The target is a DUF5615 domain-containing protein from an unclassified member of the Parcubacteria group, and the sequence here may cover just one domain. Its binding site lies where a helix ends and runs into a loop, presenting acidic side chains and exposed backbone.

Target sequence: MLHPLSAKIMSSSTHKTKFLLDENVRIELLRFLKDEGYDATFVRKGATDREVAVLSQQEERVLVTNDQDFSQYKHSDIYAVIWLRTPQNDVSALINSFCSLLDEYSDFAGIMIILRIDMRNAVNLD

The binder is a nanobody (VHH) that starts as: EVQLLESGGGLVQPGGSLRLSCAASGFTFSRYNMSWVRQAPGKGPEWVSGIRGSGSKIYYAASVKGRFTISRDNSKNTLYLQMNSLRAEDTAVYYCARGGLGGYHIYNLPRGQGTLVTVSS

In silico complex, binder last:
């Protein structure tokens, strides 16, 4: 289901926030983010966690991942993290949860968001 | 902890104006989108307006567009709602809420205690 703002208000919009989607993140999320006007891209296949963190920091991209291993990184090593804890086989839950997240946050720098179906938690990376 | 404190409500005649303020603390204000949500007696909450963290994008419910203006001052951690051309149907408790930019999910948002606006002759 489309986010109400994306359906009515997006005439020509560029968002400051950029996303980097980890290898196993659903393609539907990439499509949704691009449709919303975000700069979003997948990591390259076979990239190591360290390479992903470096790219996130260098390009100031919020990493979106299913992998908890990024929770140990500091902001000096990674720009920001959204750790997906929604069911991987439920695209609607993922998109709806991400919509709600984007309704709340304008700036993700230096935090990790733990994203669940109807709730989310923010933790400082430092 | 998130703290939001609304003020500026009161009794006003139809066609009148009020300016609501919301003082925010306990979080990095500019990081979050903010919104106004209102609740008329006996009714469910109604999203009124939302504003991005930077102030760069603003959205209004159709019922208030052209009459209400949302704004924020990030240096003062304050959200505002200028309400002009008030009508009886604008009577409600107005809540400042963290999040709710587009009104997608307005239940359970962190919000203040509210400020009452009564529009009556």
């Amino acid at each position: 289901m489309l986010h109400p703002l994306s359906a009515k208000i997006m005439s020509s919009s560029t968002h400051k926030t950029k996303f980097l989607l980890d290898e196993n993140v659903r393609i539907e999320l990439l499509r949704f983010l691009k449709d919303e006007g975000y700069d979003a891209t997948f990591v390259r296949k076979g990239a190591t966690d360290r390479e992903v963190a470096v790219l996130s920091q260098q390009e100031e991209r919020v990493l979106v991942t299913n992998d908890q291993d990024f929770s140990q990184y500091k902001h000096s090593d990674i720009y920001a993290v959204i750790w997906l804890r929604t069911p991987q086989n439920d695209v609607s839950a993922l998109i709806n949860s991400f919509c709600s997240l984007l309704d709340e946050y304008s700036d993700f720098a230096g935090i990790m968001i733990i994203l669940r179906i109807d709730m989310r938690n923010a933790v400082n990376l430092d | 902890e998130v703290q939001l404190l609304e003020s500026g409500g009161g009794l006003v005649q139809p066609g009148g104006s009020l300016r609501l303020s919301c003082a925010a603390s306990g979080f990095t204000f500019s990081r979050y989108n903010m919104s106004w949500v209102r609740q008329a007696p006996g009714k469910g909450p109604e999203w009124v307006s939302g504003i991005r963290g930077s102030g760069s994008k603003i959205y209004y419910a159709a019922s208030v567009k052209g009459r209400f203006t949302i704004s924020r001052d990030n240096s003062k951690n304050t959200l505002y709602l200028q309400m002009n051309s008030l009508r009886a149907e604008d009577t409600a408790v107005y809540y400042c809420a963290r999040g709710g930019l587009g009104g997608y999910h307005i239940y359970n948002l962190p919000r203040g205690q509210g400020t009452l606006v009564t529009v009556s002759s």

Both chains are numbered sequentially, with no antibody numbering scheme. Every binding verdict comes from computed assessments of predicted structures, and nothing is measured.

In the starting model, binder CDR1 lies along target residues L102 to D107 and reaches A109 and I111. CDR2 meets target H15 and S106, while CDR3 gathers around target D103, with binder R98 forming a salt bridge to target E104. Each step makes substitutions in the working design, the best binder so far, and is compared with it.

## Step 1: S30N/N33I

Both substitutions are in CDR1. Binder S30 only grazes target S106, whereas N33 rests against target D103, E104 and S106 and hydrogen-bonds to S106 and the backbone of L102, D103 and E104.

Placed in the working design, S30N/N33I shifts predicted binding sharply for the worse and is dropped. The variant cannot be placed reliably on the target. Isoleucine has no side-chain hydrogen-bonding group, which is a likely cause, although S30N may contribute.

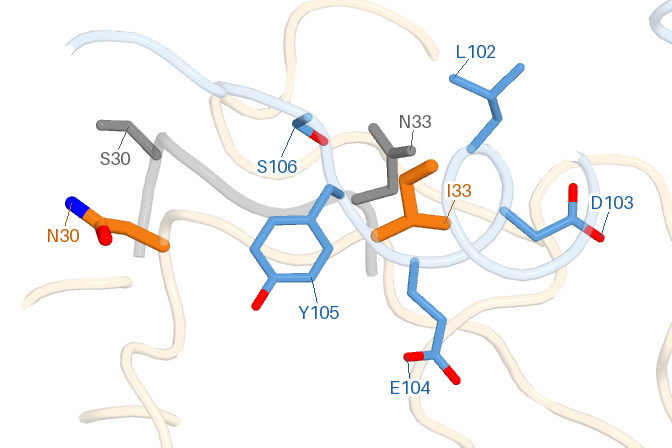
Binder S30N/N33I beside target L102 to S106, with old side chains gray, new ones orange and target residues blue. Throughout, dashed lines are the polar contacts of just the one model drawn; the discussion ignores those that don't recur across predictions.

## Step 2: G100N

Binder G100, in CDR3, makes a backbone-to-backbone hydrogen bond with target D103.

In the G100N variant, the predicted interaction is weakened, so glycine stays. No dependable complex emerges. The loop may need glycine's small size or flexibility to bring its backbone this close to the target helix.

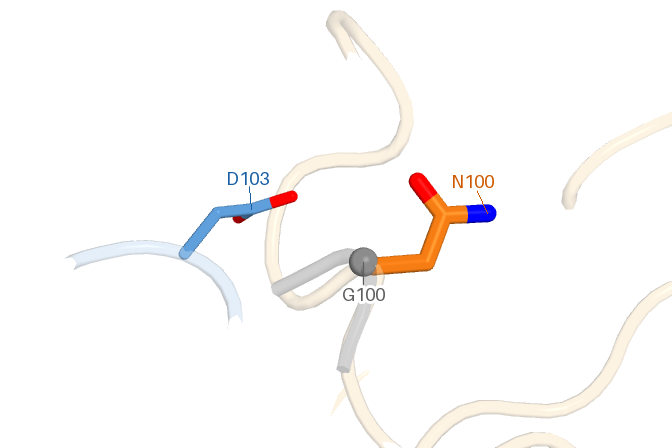
Binder G100N beside target D103.

## Step 3: G53L/G99Y

Binder G53, in CDR2, hydrogen-bonds through its backbone to target S106. Binder G99, in CDR3, lightly brushes target D103 and E104.

The predicted effect of G53L/G99Y on binding is negative, and both glycines remain. The variant's placement is uncertain. Bulky side chains may crowd the interface or reshape the loops, but either substitution could be responsible.

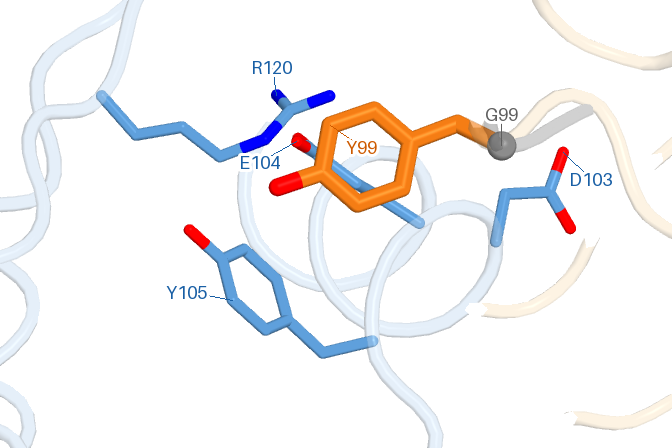
Binder G99Y, laid onto the working design's pose, with target D103, E104, Y105 and R120.

## Step 4: N33E

This step changes only binder N33, the CDR1 residue that hydrogen-bonds to target S106 and to the backbone at the helix end.

Honestly, N33E looks like a large step backward in the prediction, and it is set aside. Its contacts cannot be read reliably, but the loss belongs to this position alone. Glutamate is longer, cannot donate side-chain hydrogen bonds to backbone carbonyls, and would bring negative charge near target D103 and E104. Any of these could explain the result.

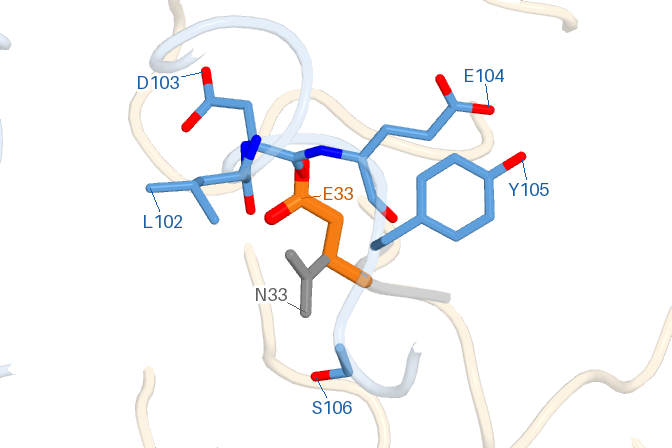
Binder N33E, laid onto the working design's pose, with target L102 to S106.

## Step 5: Y59M

Binder Y59 sits in CDR2 and has no consistent contact with the target.

I'd call Y59M neutral for predicted binding, and the working design keeps tyrosine. Methionine finds no lasting partner either, which suggests that this position lies outside the main interface.

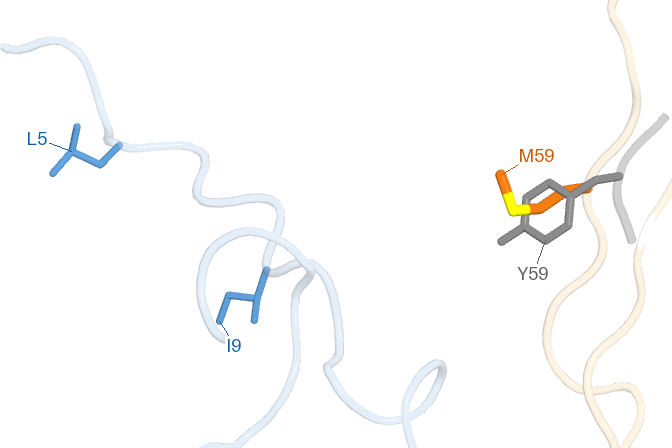
Binder Y59M with target L5 and I9.

## Step 6: G53N/Y104F

Binder G53 and the CDR3 residue Y104 both hydrogen-bond through their backbones, to target S106 and D103 respectively.

G53N/Y104F, placed in the working design, gives a strongly unfavorable shift in computed binding and is not kept. The model offers no trustworthy arrangement of the complex. Phenylalanine removes only a hydroxyl, so adding a side chain at position 53 seems the likelier problem, but the pair does not separate them.

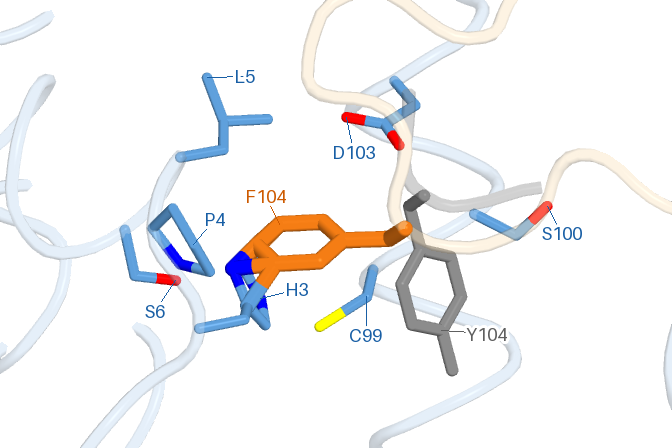
Binder Y104F with target H3 to S6, C99, S100 and D103.

## Step 7: Y32A/Y104N

Binder Y32, in CDR1, lies against target E104 and Y105. Binder Y104 has its backbone hydrogen bond to target D103.

In the Y32A/Y104N variant, the modelled interaction is greatly weakened, and both tyrosines stay. The binding geometry is unresolved. Alanine would give up most of the packing surface at position 32, a plausible cost, though asparagine at 104 could also matter.

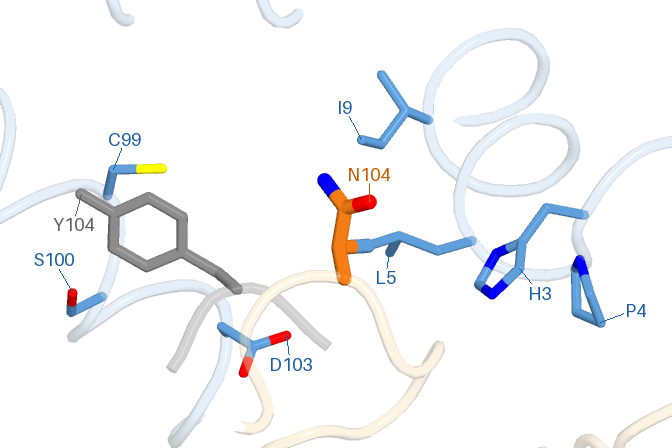
Binder Y104N with target residues including L5, I9, C99, S100 and D103.

## Step 8: R31N/N33S

Binder R31, in CDR1, nestles against target Y105, D107 and I111. It pairs backbone to backbone with target S106 and D107, and its side chain hydrogen-bonds to the backbone of D107 and A109. Binder N33 holds the adjoining helix end.

The effect of R31N/N33S on predicted binding is strongly negative, so the pair is discarded. No reliable contacts can be assigned. Both replacements are polar but shorter, and they may fall short of the original backbone partners.

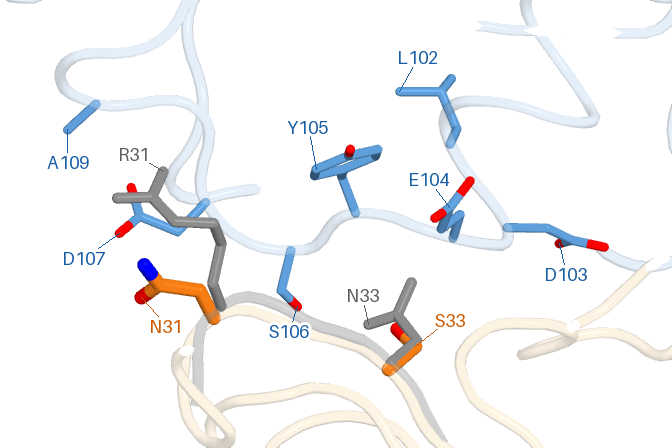
Binder R31N/N33S, laid onto the working design's pose, with target L102 to D107 and A109.

## Step 9: R31G/Y59N

This step removes the binder R31 side chain, which reaches along the target loop to I111, and changes binder Y59, which has no regular partner.

R31G/Y59N looks like a step backward for computed binding and is left behind. The prediction does not settle on a complex. Losing arginine's packing and hydrogen bonds is the more natural explanation, although tolerance of methionine at 59 does not establish tolerance of asparagine.

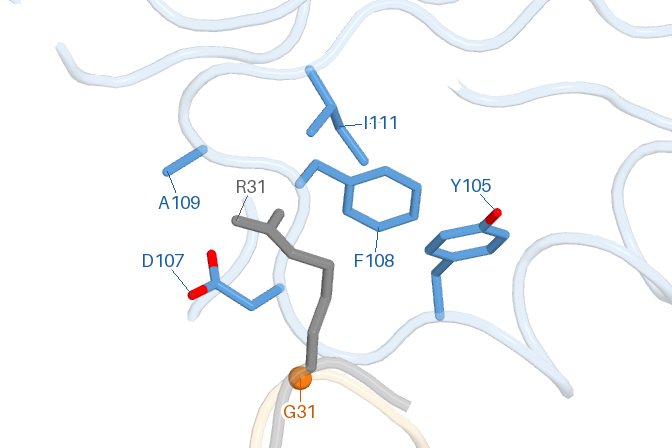
Binder R31G with target Y105, D107, F108, A109 and I111.

## Step 10: R31M/G99H

Binder R31 supplies both packing and hydrogen bonds around target D107, while binder G99 only skims target D103 and E104.

I'd call R31M/G99H a loser for predicted binding by a wide margin, and the working design is unchanged. The variant's pose is too uncertain to interpret. Methionine keeps a long side chain but lacks arginine's hydrogen-bond donors, and histidine may crowd CDR3. Either or both could account for the loss.

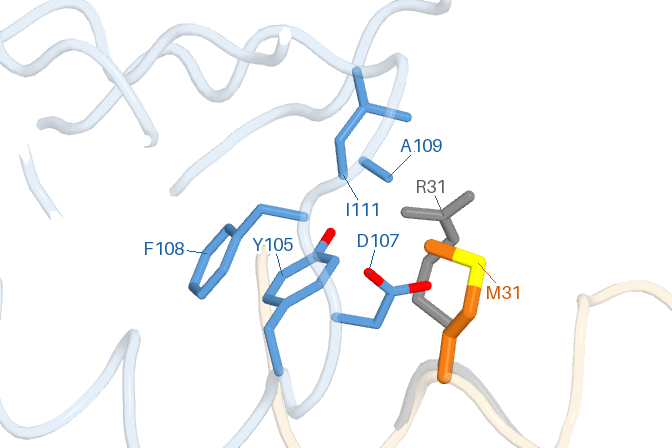
Binder R31M, laid onto the working design's pose, with target Y105, D107, F108, A109 and I111.

## Step 11: Y32F/K57N

Binder Y32 rests on target E104 and Y105. Binder K57, in CDR2, makes only glancing contact with target S13.

Placed in the working design, Y32F/K57N shifts predicted binding strongly for the better, and both substitutions are carried forward. Binder F32 keeps the same packing partners, and N57 just brushes target S13 and T14. These small contact changes do not explain so large a gain, and neither substitution can take the credit alone.

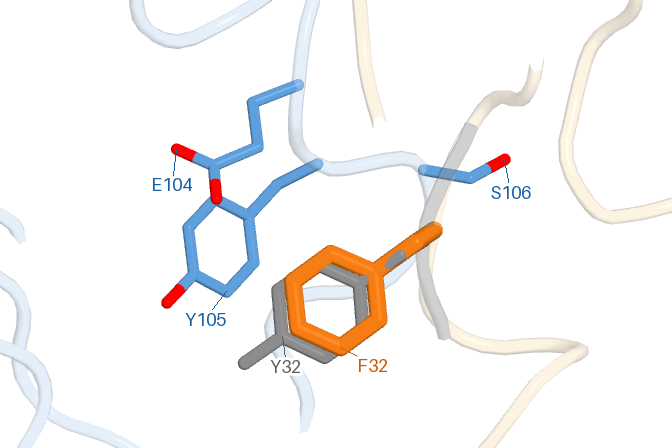
Binder Y32F with target E104, Y105 and S106.

## Step 12: Y104R

In the new working design, binder Y104 leans on target C99 and retains its backbone hydrogen bond to target D103.

In the Y104R variant, the predicted interaction is strengthened, and this becomes the working design. Arginine keeps the packing against C99 and forms salt bridges with target E36 and D103. Nearby, binder H105 gains contact with target C99 and a hydrogen bond to D103, while binder G102 loses its backbone bond to D103. The gain probably comes from a long, positively charged side chain complementing this acidic patch.

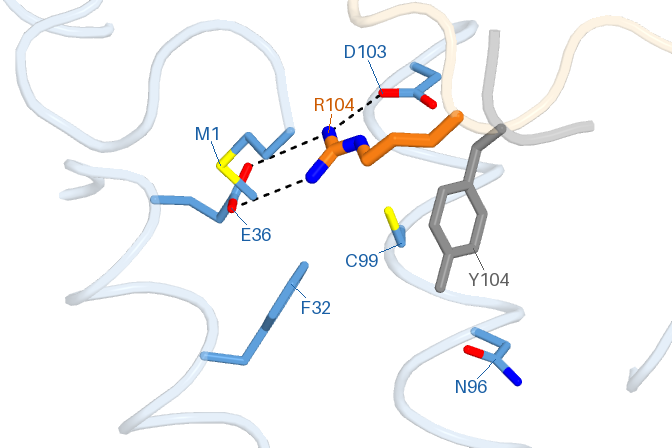
Binder Y104R with target M1, F32, E36, N96, C99 and D103.

## Step 13: G53H/L101H

Binder G53 bonds through its backbone to target S106. Binder L101, in CDR3, sits against target D103 and shares a backbone-to-backbone hydrogen bond with it.

The computed effect of G53H/L101H on binding is strongly negative, and neither substitution is retained. The binder has no well-defined placement. Histidine may be too large at 53 or fit less well than leucine at 101.

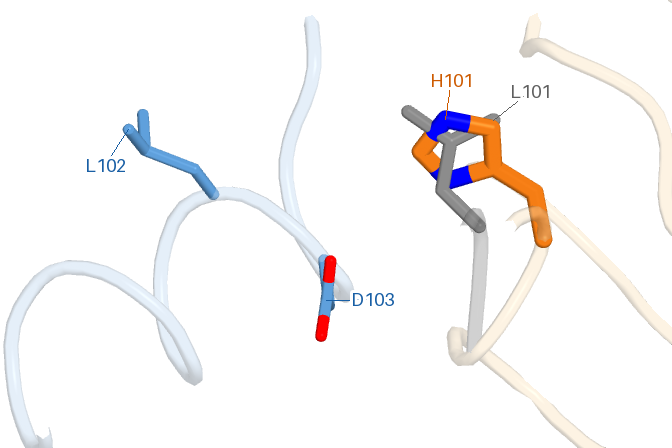
Binder L101H with target L102 and D103.

## Step 14: G53A/G99T

Small side chains are added at binder G53, which bonds to target S106, and binder G99, which grazes target D103 and E104.

Honestly, G53A/G99T looks like a major setback for predicted binding, so the glycines stay. There is no credible pose to inspect. Since even modest additions are costly, at least one of these positions probably needs glycine's compactness or backbone freedom.

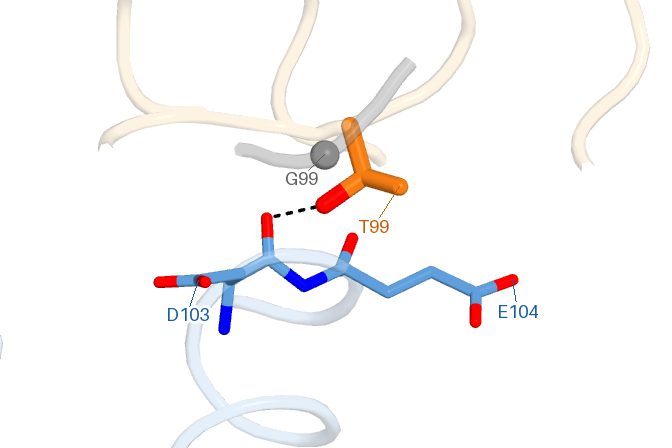
Binder G99T with target D103 and E104.

## Step 15: N57I

Binder N57, introduced in step 11, now makes only faint contact with target S11 and S13.

I'd call N57I neutral for modelled binding, and asparagine stays. Isoleucine settles against target S11 and H15, and binder R52 gains a hydrogen bond to the backbone of target S106. The added contacts bring no clear benefit, suggesting some latitude at this edge of the interface.

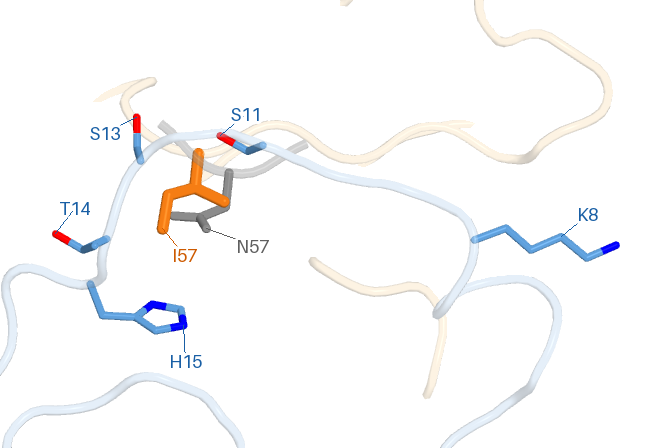
Binder N57I with target K8, S11, S13, T14 and H15.

## Step 16: R52G/G102T

In the working design, binder R52 in CDR2 lies against target H15, and binder G102 in CDR3 scarcely reaches target D103.

R52G/G102T shifts predicted binding favorably, and both substitutions are kept. The binder moves on the target. Its T102 hydrogen-bonds to target D103 through both backbone and side chain, while G52 only grazes target S106. Binder N57 now rests against target H15, but the hydrogen bonds from binder N33 to target S106 and from binder H105 to target D103 are lost. Threonine's hydroxyl may improve the hold on D103, and removing arginine may permit the movement, but their contributions are not separated.

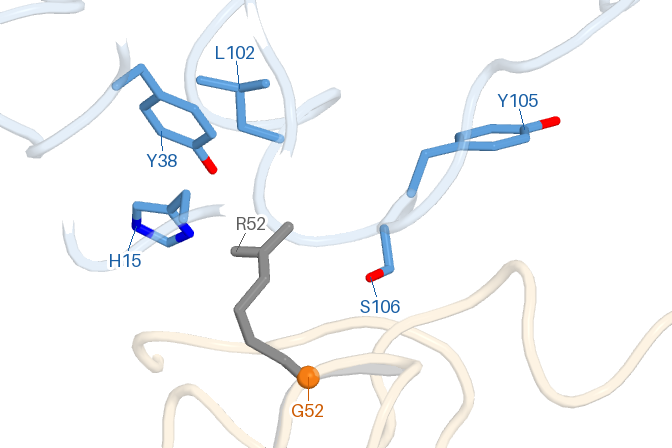
Binder R52G with target H15, Y38, L102, Y105 and S106.

## The best design and what the target wants

The best design overall comes from step 16. It carries Y32F/R52G/K57N/G102T/Y104R, ranks far above the start in predicted binding, and has a confidently modelled interface.

Final sequence: EVQLLESGGGLVQPGGSLRLSCAASGFTFSRFNMSWVRQAPGKGPEWVSGIGGSGSNIYYAASVKGRFTISRDNSKNTLYLQMNSLRAEDTAVYYCARGGLTGRHIYNLPRGQGTLVTVSS

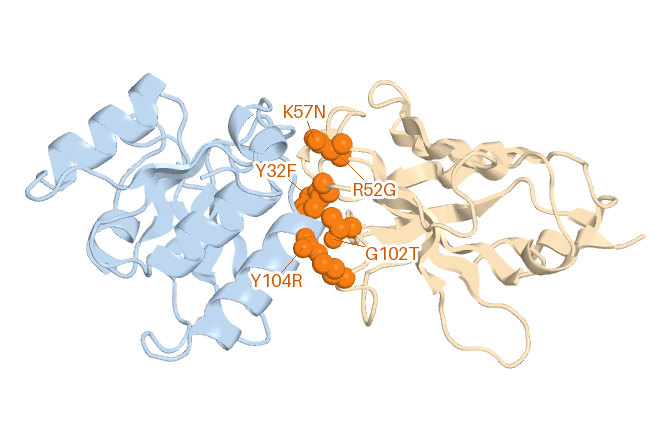
The whole final complex, with the target pale blue, the binder pale orange and side chains that differ from the start as orange spheres.

The predictions favor a CDR1 that follows the exposed backbone of the target's helix end and loop. Binder N33 supplies a compact amide there, R31 combines long-chain packing with hydrogen bonding, and an aromatic ring at 32 covers target E104 and Y105 without needing a hydroxyl. The evidence is most direct for N33, since positions 31 and 32 change only in pairs.

Around the acidic helix, they favor positive charge and hydrogen-bond donors. Binder R104 bridges target E36 and D103 and is the only individually isolated improvement. Binder R98 pairs with target E104, though it is never varied. Binder G100, L101 and T102 hold target D103 through their backbones, with threonine adding its hydroxyl, and binder H105 covers target C99 and S100.

The predictions argue against glutamate at binder position 33, asparagine at 100 and, less directly, other replacements of N33 or R31. They also favor keeping G53 and G99, as every variant that adds a side chain there fares worse, although always alongside another substitution. Binder positions 57 and 59 appear more forgiving, with isoleucine and methionine respectively leaving predicted binding about the same.